The target is the S1 motif domain of the rRNA biogenesis protein RRP5 from Arabidopsis thaliana, with the sequence: GQCVIGYVYKVDKEWVWLAVSRNVTARIFILDTSCKAHELEEFERRFPIGKAVSGYVLTYNKEKKTLRLVQR

The starting binder is an antibody Fv with the sequences: VH: EVQLVQSGAEVKKPGSSVKVSCKASGGIFNDYDISWVRQAPGQGLEWMGVIVPRFGLINYAQKFQGRVTITADESTSTAYMELSSLRSEDTAVYYCARSKLRSYGAWYFQYWGQGTLVTVSS VL: NFMLTQPHSVSESPGKTVTISCTRSSGRIEFIYVQWYQQRPGSAPTTVIYDDDKRASGVPDRFSGSIDSSSNSASLTISGLKTEDEADYYCQSDDHDTFADVFGGGTKLTVL

The predicted pose of the binder on its target:
């Protein structure tokens, strides 16, 4: 439920990956984003490296120091 | 075109530490990550860890957690890998490798340093 | 966490075609990008294939990469095999779940 801001550092086939803080990352499942991108190149434009993205914490993996976020 | 030049070979005693440098030229330093990969004689490639200076992200392979420290100095365009509590099985060639940050696609090892032989012997 | 498994060695005659496999232990191969590196003795690795099937600059088109969902594996195929292709080949991917890179164990290609 907590709202978190992160910065895009990578988008893969499943996830948008965000840098939250030193050694803490976050991810949003690609279909859970508010973006309606249909092609890889268009998706890269919507999530360029460094873009600020916010989301709500769904889960946290303490061992991997990774948050899973969702956007509603 | 990025070029990576590593520090010279080292001979170390068990229990000591080694710090290998990797100076980058070409490209913008913060547009790349830096990984360290080692290769023991006759063995395969073993990933040790990565630093992504632009985002301050650092991660280490579980095997090396607690013994490895990776740092980067943007002002000198140099990355460092320090491995402590050396043992004979740490004898290997140590490579730095860089991938340009991409928002989509793989961060693959586009550029490799020449390798640094570290020999750990009593 | 996953592993990438390669055969230890393969061999084939000049002019023939060889395929080197890279099998993902857990999770689906189609959800990662697979890279291939060539390493000749005494040298640093060089990139052959990135993003599953794209050739790095300067790599001949007789090198190709592919993904097979049914076997959960990636493959490097070298056609028109030449003696200069004799090298060690590694597959690699990144595991974004752990923010780590994974290498296969390597395959020694012998050209007889």
């Amino acid at each position: 439920g907590q709202c978190v801001i992160g910065y895009v550092y990578k988008v893969d086939k499943e996830w948008v990956w965000l840098a939250v803080s030193r050694n803490v990352t976050a991810r949003i499942f690609i279909l859970d984003t508010s973006c309606k991108a249909h092609e890889l190149e268009e998706f890269e434009r919507r999530f360029p490296i460094g873009k600020a993205v916010s989301g709500y914490v769904l889960t946290y993996n303490k061992e991997k120091k990774t948050l899973r976020l969702v956007q509603r | 075109e990025v070029q990576l030049v590593q520090s010279g070979a080292e001979v170390k005693k068990p229990g000591s530490s080694v710090k290998v440098s990797c100076k980058a030229s070409g490209g913008i330093f913060n547009d790349y990550d830096i990984s360290w990969v080692r290769q023991a004689p006759g063995q395969g490639l073993e990933w040790m860890g990565v630093i992504v200076p632009r985002f301050g992200l650092i991660n280490y392979a579980q095997k090396f957690q607690g013994r490895v420290t990776i740092t980067a100095d943007e002002s000198t365009s140099t990355a460092y890998m320090e491995l402590s509590s050396l043992r004979s099985e740490d004898t290997a060639v140590y490579y730095c490798a860089r991938s340009k940050l991409r928002s989509y696609g793989a961060w693959y090892f586009q550029y490799w340093g020449q390798g640094t032989l570290v020999t750990v012997s009593s | 966490n996953f592993m990438l498994t390669q055969p230890h060695s393969v061999s084939e005659s000049p002019g023939k075609t060889v395929t080197i496999s890279c099998t993902r232990s857990s999770g689906r191969i189609e959800f990662i990008y697979v890279q291939w590196y060539q390493q000749r003795p005494g040298s640093a690795p060089t990139t052959v294939i990135y993003d599953d099937d794209k050739r790095a600059s300067g790599v001949p088109d007789r090198f190709s990469g592919s993904i097979d969902s049914s076997s959960n594996s990636a493959s490097l195929t070298i056609s028109g095999l030449k003696t200069e292709d004799e090298a060690d080949y590694y597959c690699q991917s990144d595991d974004h779940d752990t923010f780590a890179d994974v290498f296969g164990g390597g395959t020694k290609l012998t050209v007889l």

The site on RRP5 is built largely from strands and loops. The strands present the aromatic side chains of Y7, Y9, W15 and W17, the smaller V11, A19, T25 and T66, and the basic K10 and R27. The loops add the charged run D12, K13 and E14, together with F47, I49 and K64, and a helix contributes E44. Binder residues are marked VH or VL and numbered sequentially along each chain, while residues without a prefix belong to the target. All structures and changes in binding described here come from computation, not measurement. Each trial makes one substitution in the best design so far, called the current lead, and is ranked against it.

In the first trial, VL F31S gives a binder predicted to be looser than the starting design. The substitution replaces an aromatic ring in CDR-L1 with a small hydroxyl-bearing side chain. Neither design can be placed reliably on the target, so there are no contacts to explain the difference. The starting design remains the current lead.

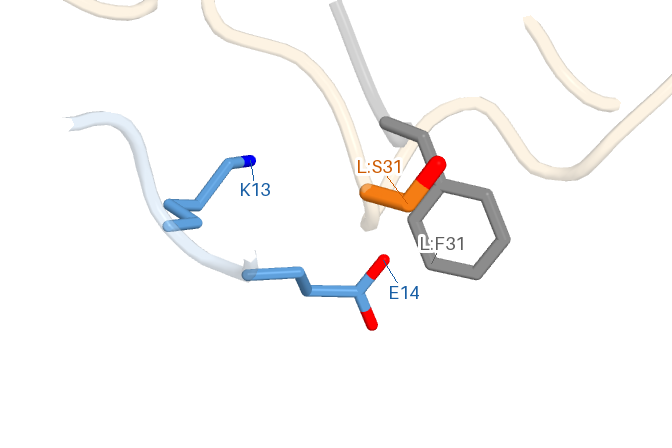
VL F31S is shown with the old side chain in gray, the new one in orange, and target residues K13 and E14 in blue. Each close-up shows one of several predicted models, with close polar atoms joined by dashes; the discussion ignores those that don't recur across predictions.

The second trial examines VL F99E, which greatly enhances predicted binding. With phenylalanine at this CDR-L3 position the binder has no dependable placement, whereas with glutamate it takes up a defined pose in which VL E99 rests against W17. Glutamate can lay its methylene groups on an indole ring while leaving its charged end free for water or polar partners, which may suit this partly polar surface better than a phenyl ring does. The variant becomes the current lead.

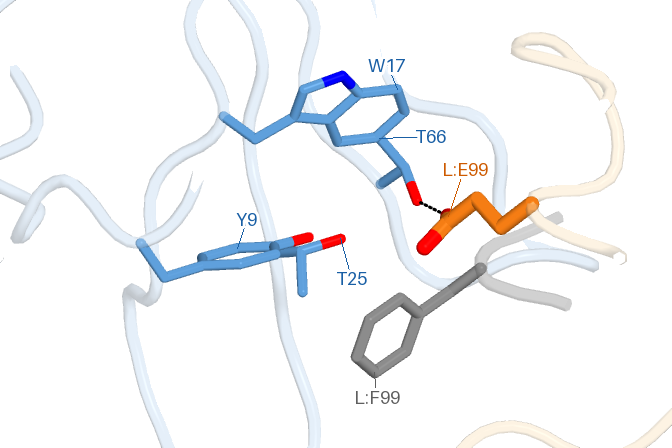
VL F99E is shown with target residues Y9, W17, T25 and T66.

Applied to this new lead, VH W107D is expected to yield a looser binder. The CDR-H3 tryptophan lies against Y9 and K10, but the aspartate only grazes K10. Although an acid might seem a natural partner for lysine, the broad ring, able to cover both a tyrosine and the aliphatic stem of a lysine, appears to be worth more. Tryptophan is retained.

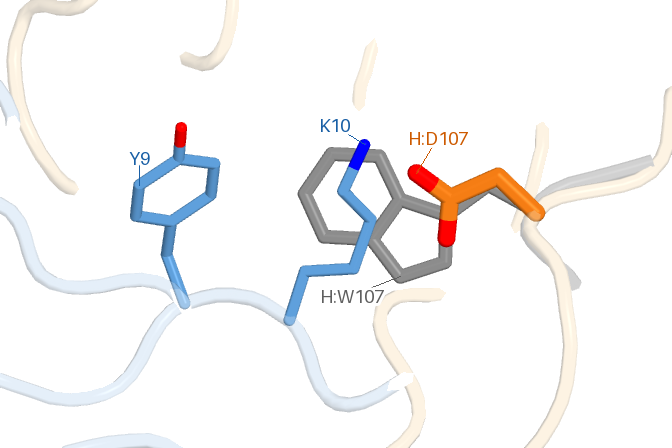
VH W107D is shown beside target residues Y9 and K10.

The VH R102T variant is predicted to bind far more loosely than the current lead. The arginine, also in CDR-H3, makes only glancing contact with Y9, K10 and I49, yet the threonine variant has no reliable pose. Such light contacts do not explain so large an effect. A role in shaping the loop is possible, and the arginine stays.

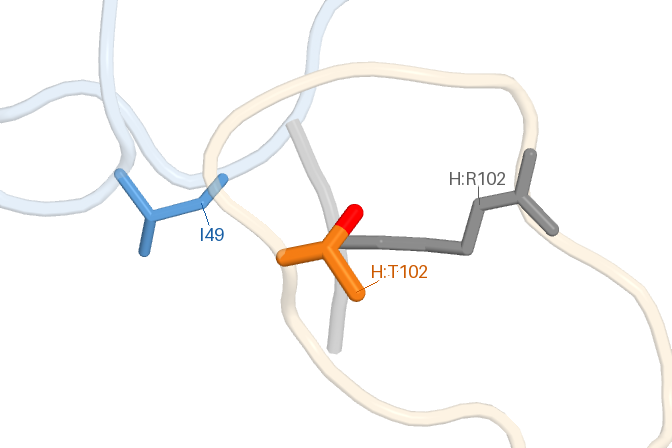
VH R102T is shown near target residue I49.

Next, VH L57V is examined, and modelled binding is enhanced by it. Both leucine and valine at this CDR-H2 position sit against Y9 and T25, so the visible differences lie elsewhere. VH F55 gains packing against Y7 and G50, and VL E99 now reaches K64. The shorter, branched side chain may let the neighbouring parts of the binder settle closer while preserving its own hydrophobic contact. VH L57V is carried forward with VL F99E.

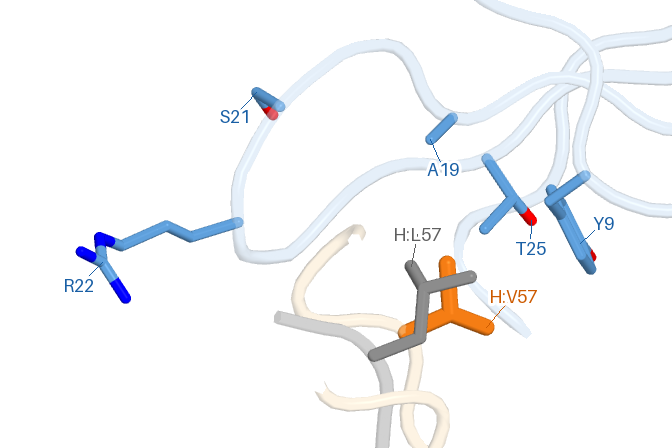
VH L57V is shown among target residues Y9, A19, S21, R22 and T25.

Introducing VL Y33R into this binder yields much weaker predicted binding. The CDR-L1 tyrosine lies along K13, and with arginine in its place the complex is no longer well defined. An aromatic face is a good partner for the hydrocarbon part of a lysine, whereas arginine would bring a second positive charge close to it. The current lead is unchanged.

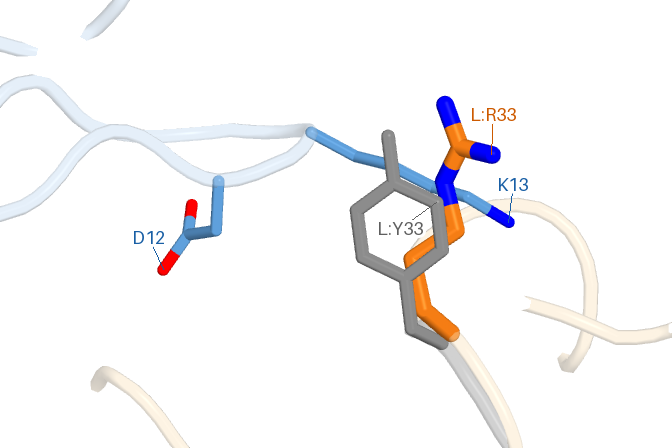
VL Y33R, laid onto the earlier design's pose, is shown with target residues D12 and K13.

With VL Y33G at the same position, the binder is computed to be far looser than the current lead. The side chain that met K13 is gone, and again no dependable pose emerges. Since glycine adds no charge, repulsion alone cannot account for both results, and loss of the aromatic ring is the likelier common cause. Tyrosine is kept.

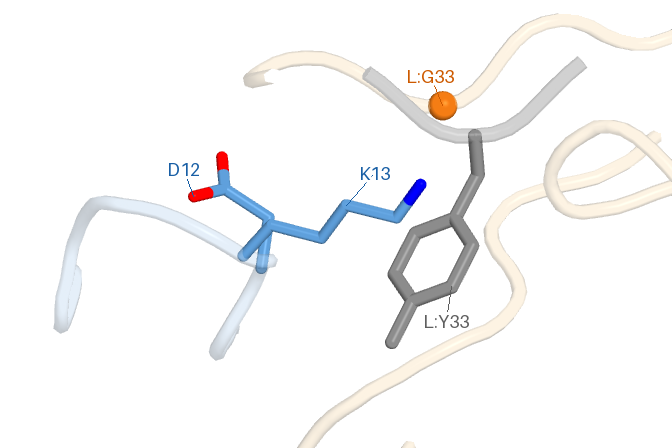
VL Y33G is shown with target residues D12 and K13.

The next trial tests VH V57H, which sharply diminishes predicted binding. Valine touches both Y9 and T25, but histidine keeps only T25, and VL E99 loses its contact with K64. Taken with the leucine comparison, this suggests that the position suits a compact aliphatic group and accommodates a larger, polar ring poorly. Valine remains in the lead.

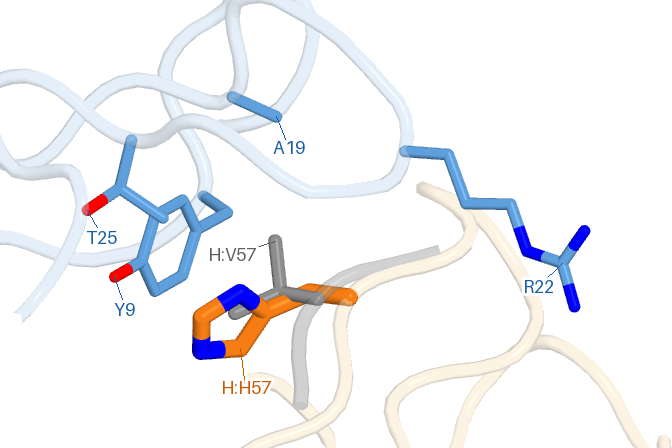
VH V57H is shown among target residues Y9, A19, R22 and T25.

VH G105W, applied to the current lead, is predicted to yield a much looser binder. The CDR-H3 glycine only brushes V11, and the tryptophan variant cannot be positioned with confidence. There may be no room for a large ring so near the target, or the loop may need a backbone conformation that glycine adopts most easily. The substitution is set aside.

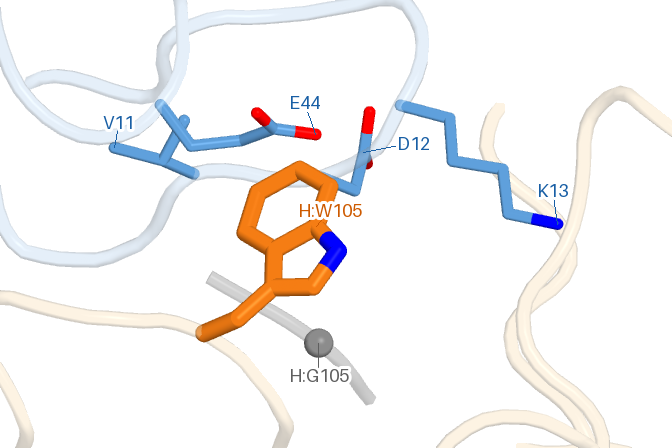
VH G105W is shown with target residues V11, D12, K13 and E44.

For VH G105E, the prediction is a far looser binder than the current lead. The pose in which glycine lightly touches V11 again gives way to an uncertain placement. Glutamate and tryptophan differ widely in chemistry, so their shared outcome suggests that the absence of a side chain is what matters here. Glycine is retained.

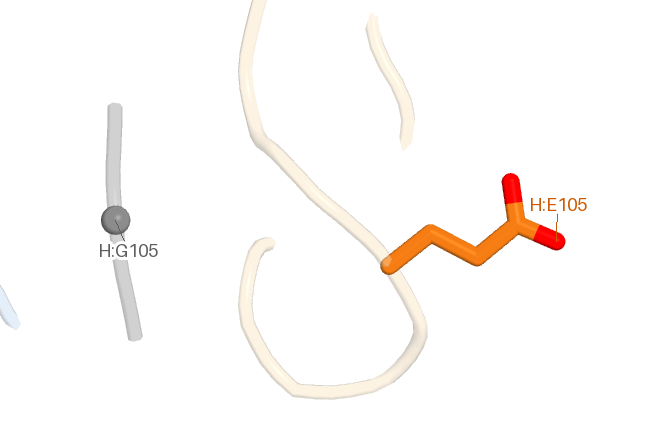
VH G105E is laid onto the earlier design's pose, with no target residue close enough to be drawn.

When VL H96V is examined, computed binding is greatly diminished. The CDR-L3 histidine hydrogen-bonds to D12 and E14, packs against both and against W15, and bonds to R27 through its backbone. Valine lies against W15 and W17 but makes none of these hydrogen bonds, and the contact between VL E99 and K64 also disappears. Hydrophobic contact with the tryptophans seems a poor exchange for a polar ring that can engage the two acids, so histidine stays.

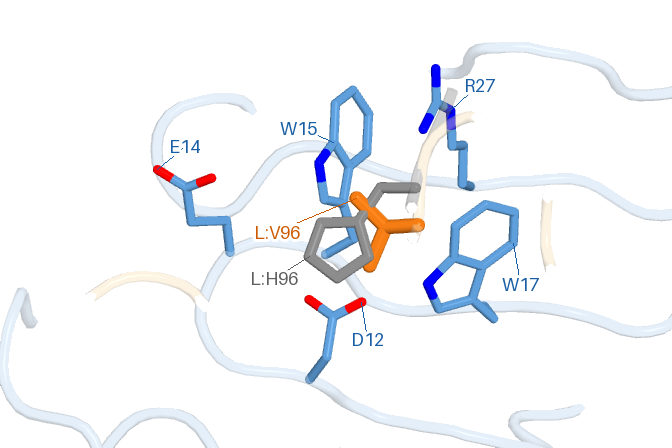
VL H96V is shown among target residues D12, E14, W15, W17 and R27.

Placing VL D94R in the current lead yields a binder expected to be looser. The CDR-L3 aspartate forms a salt bridge with K10, although it also sits near the like charge of D12. Arginine could in principle pair with D12, but it finds no stable partner. Elsewhere, the backbone of VH G105 gains hydrogen bonds to K10 and the V11 backbone, while VH R102 comes near the like charge of K10 and VL H96 stops packing against E14. The losses, probably led by the salt bridge, appear to outweigh the gains, and aspartate is kept.

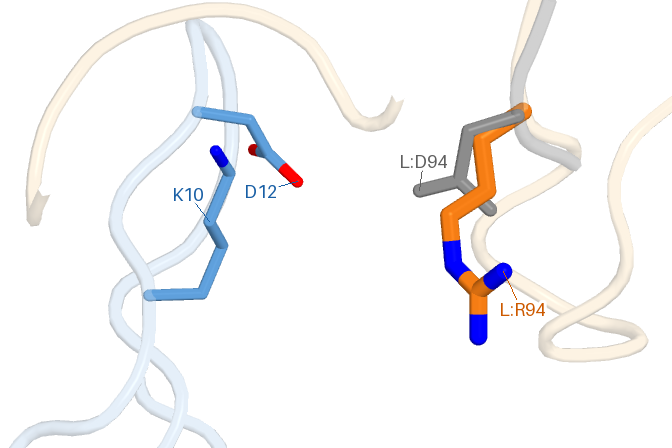
VL D94R is shown beside target residues K10 and D12.

The VL T98E variant is predicted to bind more tightly than the current lead. Both residues at this CDR-L3 position hydrogen-bond to K64 through their backbone, and the only other change is that VH F55 loses contact with Y7. The contacts therefore do not explain the gain. Longer-range attraction between the new carboxylate and K64 is plausible, although no salt bridge is seen. VL T98E joins the lead.

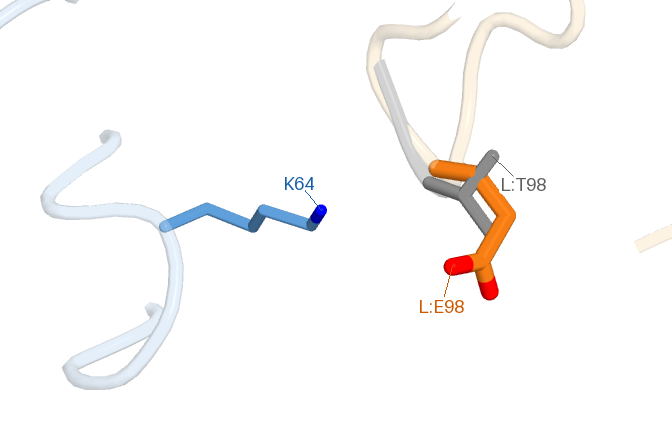
VL T98E is shown beside target residue K64.

Here VL F31K is examined, and predicted binding is essentially unaffected. Lysine rests against E14 as phenylalanine does, without forming a salt bridge, while VH S103 loses its hydrogen bond to the F47 backbone. Given that serine fares worse in the starting design, the position may need a side chain long enough to reach E14 more than it needs aromaticity. The current lead keeps phenylalanine.

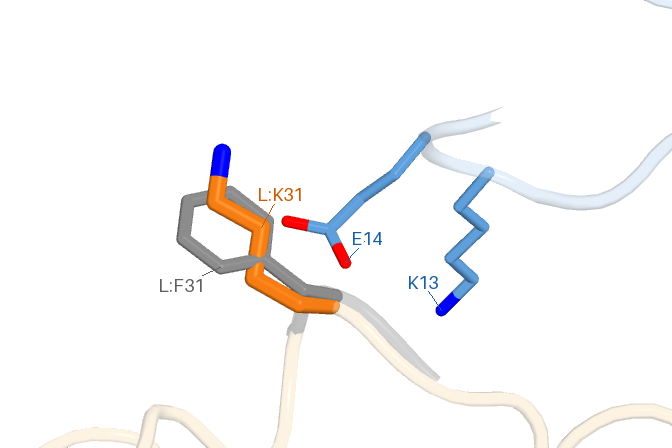
VL F31K is shown with target residues K13 and E14.

Applied to the same lead, VL D97K yields a looser binder in the prediction. The CDR-L3 aspartate forms a salt bridge with R27, whereas lysine hardly meets that residue, and VH S103 loses its hydrogen bond to the E44 backbone. Turning an attractive pair into two positive charges is the most likely cause. Aspartate is retained.

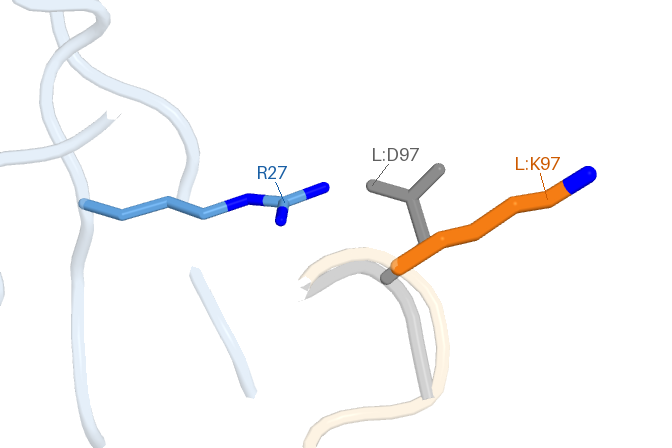
VL D97K is shown beside target residue R27.

With VL Y33W, modelled binding is on par with the current lead. In this lead the tyrosine both lies along K13 and hydrogen-bonds to E44, and tryptophan preserves only the K13 contact. Elsewhere, VH F55 regains Y7 and VH Y104 meets V11, while VH S103 loses both V11 and its bond to the E44 backbone. These changes seem to balance. Set against arginine and glycine, the result supports an aromatic face on K13 as the important feature. Tyrosine stays.

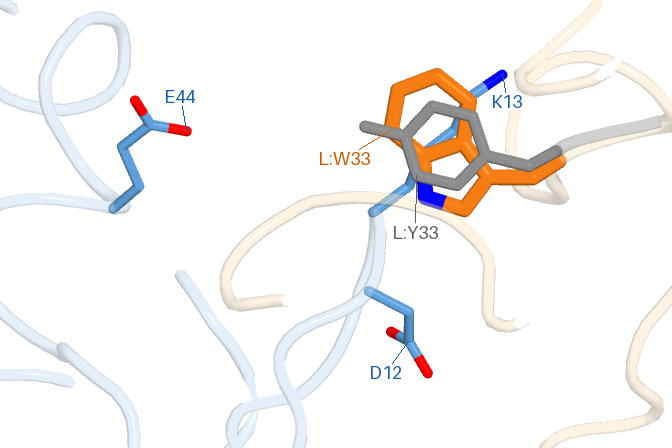
VL Y33W is shown with target residues D12, K13 and E44.

The best design of the series is VH L57V + VL T98E + VL F99E. Its predicted binding is far better than that of the starting design, although its interface is modelled with only moderate confidence. Its sequences are: VH: EVQLVQSGAEVKKPGSSVKVSCKASGGIFNDYDISWVRQAPGQGLEWMGVIVPRFGVINYAQKFQGRVTITADESTSTAYMELSSLRSEDTAVYYCARSKLRSYGAWYFQYWGQGTLVTVSS VL: NFMLTQPHSVSESPGKTVTISCTRSSGRIEFIYVQWYQQRPGSAPTTVIYDDDKRASGVPDRFSGSIDSSSNSASLTISGLKTEDEADYYCQSDDHDEEADVFGGGTKLTVL

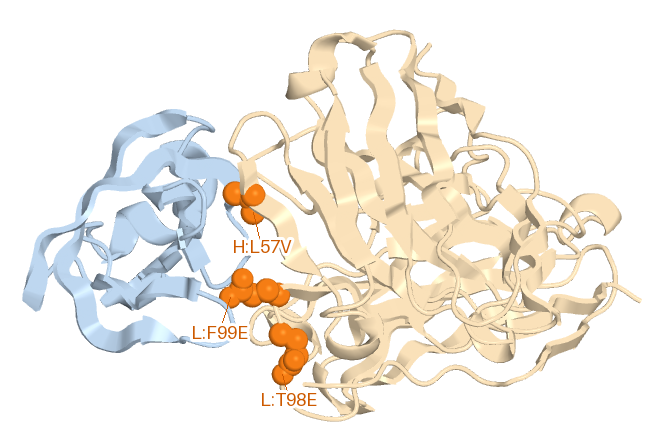
The final complex is shown with the target in pale blue, the binder in pale orange, and the side chains that differ from the start as orange spheres.

Taken together, the predictions favor an acidic CDR-L3 facing the basic residues of this site. VL D94 pairs with K10 and VL D97 with R27, while VL E98 bonds to K64 through its backbone. VL E99, which brings the largest predicted gain, lies against W17, K64 and T66 and hydrogen-bonds to T66. Within the same loop, VL H96 supplies the polar ring that engages D12 and E14. Nearby, K13 is held by a salt bridge from VL D52, backbone hydrogen bonds from VL E30 and VL I32, and an aromatic ring at VL 33, where tyrosine and tryptophan serve about equally. VL 31 accepts either phenylalanine or lysine against E14.

On the VH side, the predictions favor hydrophobic packing around Y9, provided by VH F55, VH W107 and a compact valine at VH 57, with VH S103 bonding to the backbone of E44 and F47. They also favor keeping VH G105 and VH R102, although neither makes much direct contact. The changes they disfavor are positive charge at VL 94 or VL 97, a hydrophobic replacement for VL H96, loss of the ring at VL 33 or VH 107, a very short side chain at VL 31, and added bulk at VH 57 or VH 105.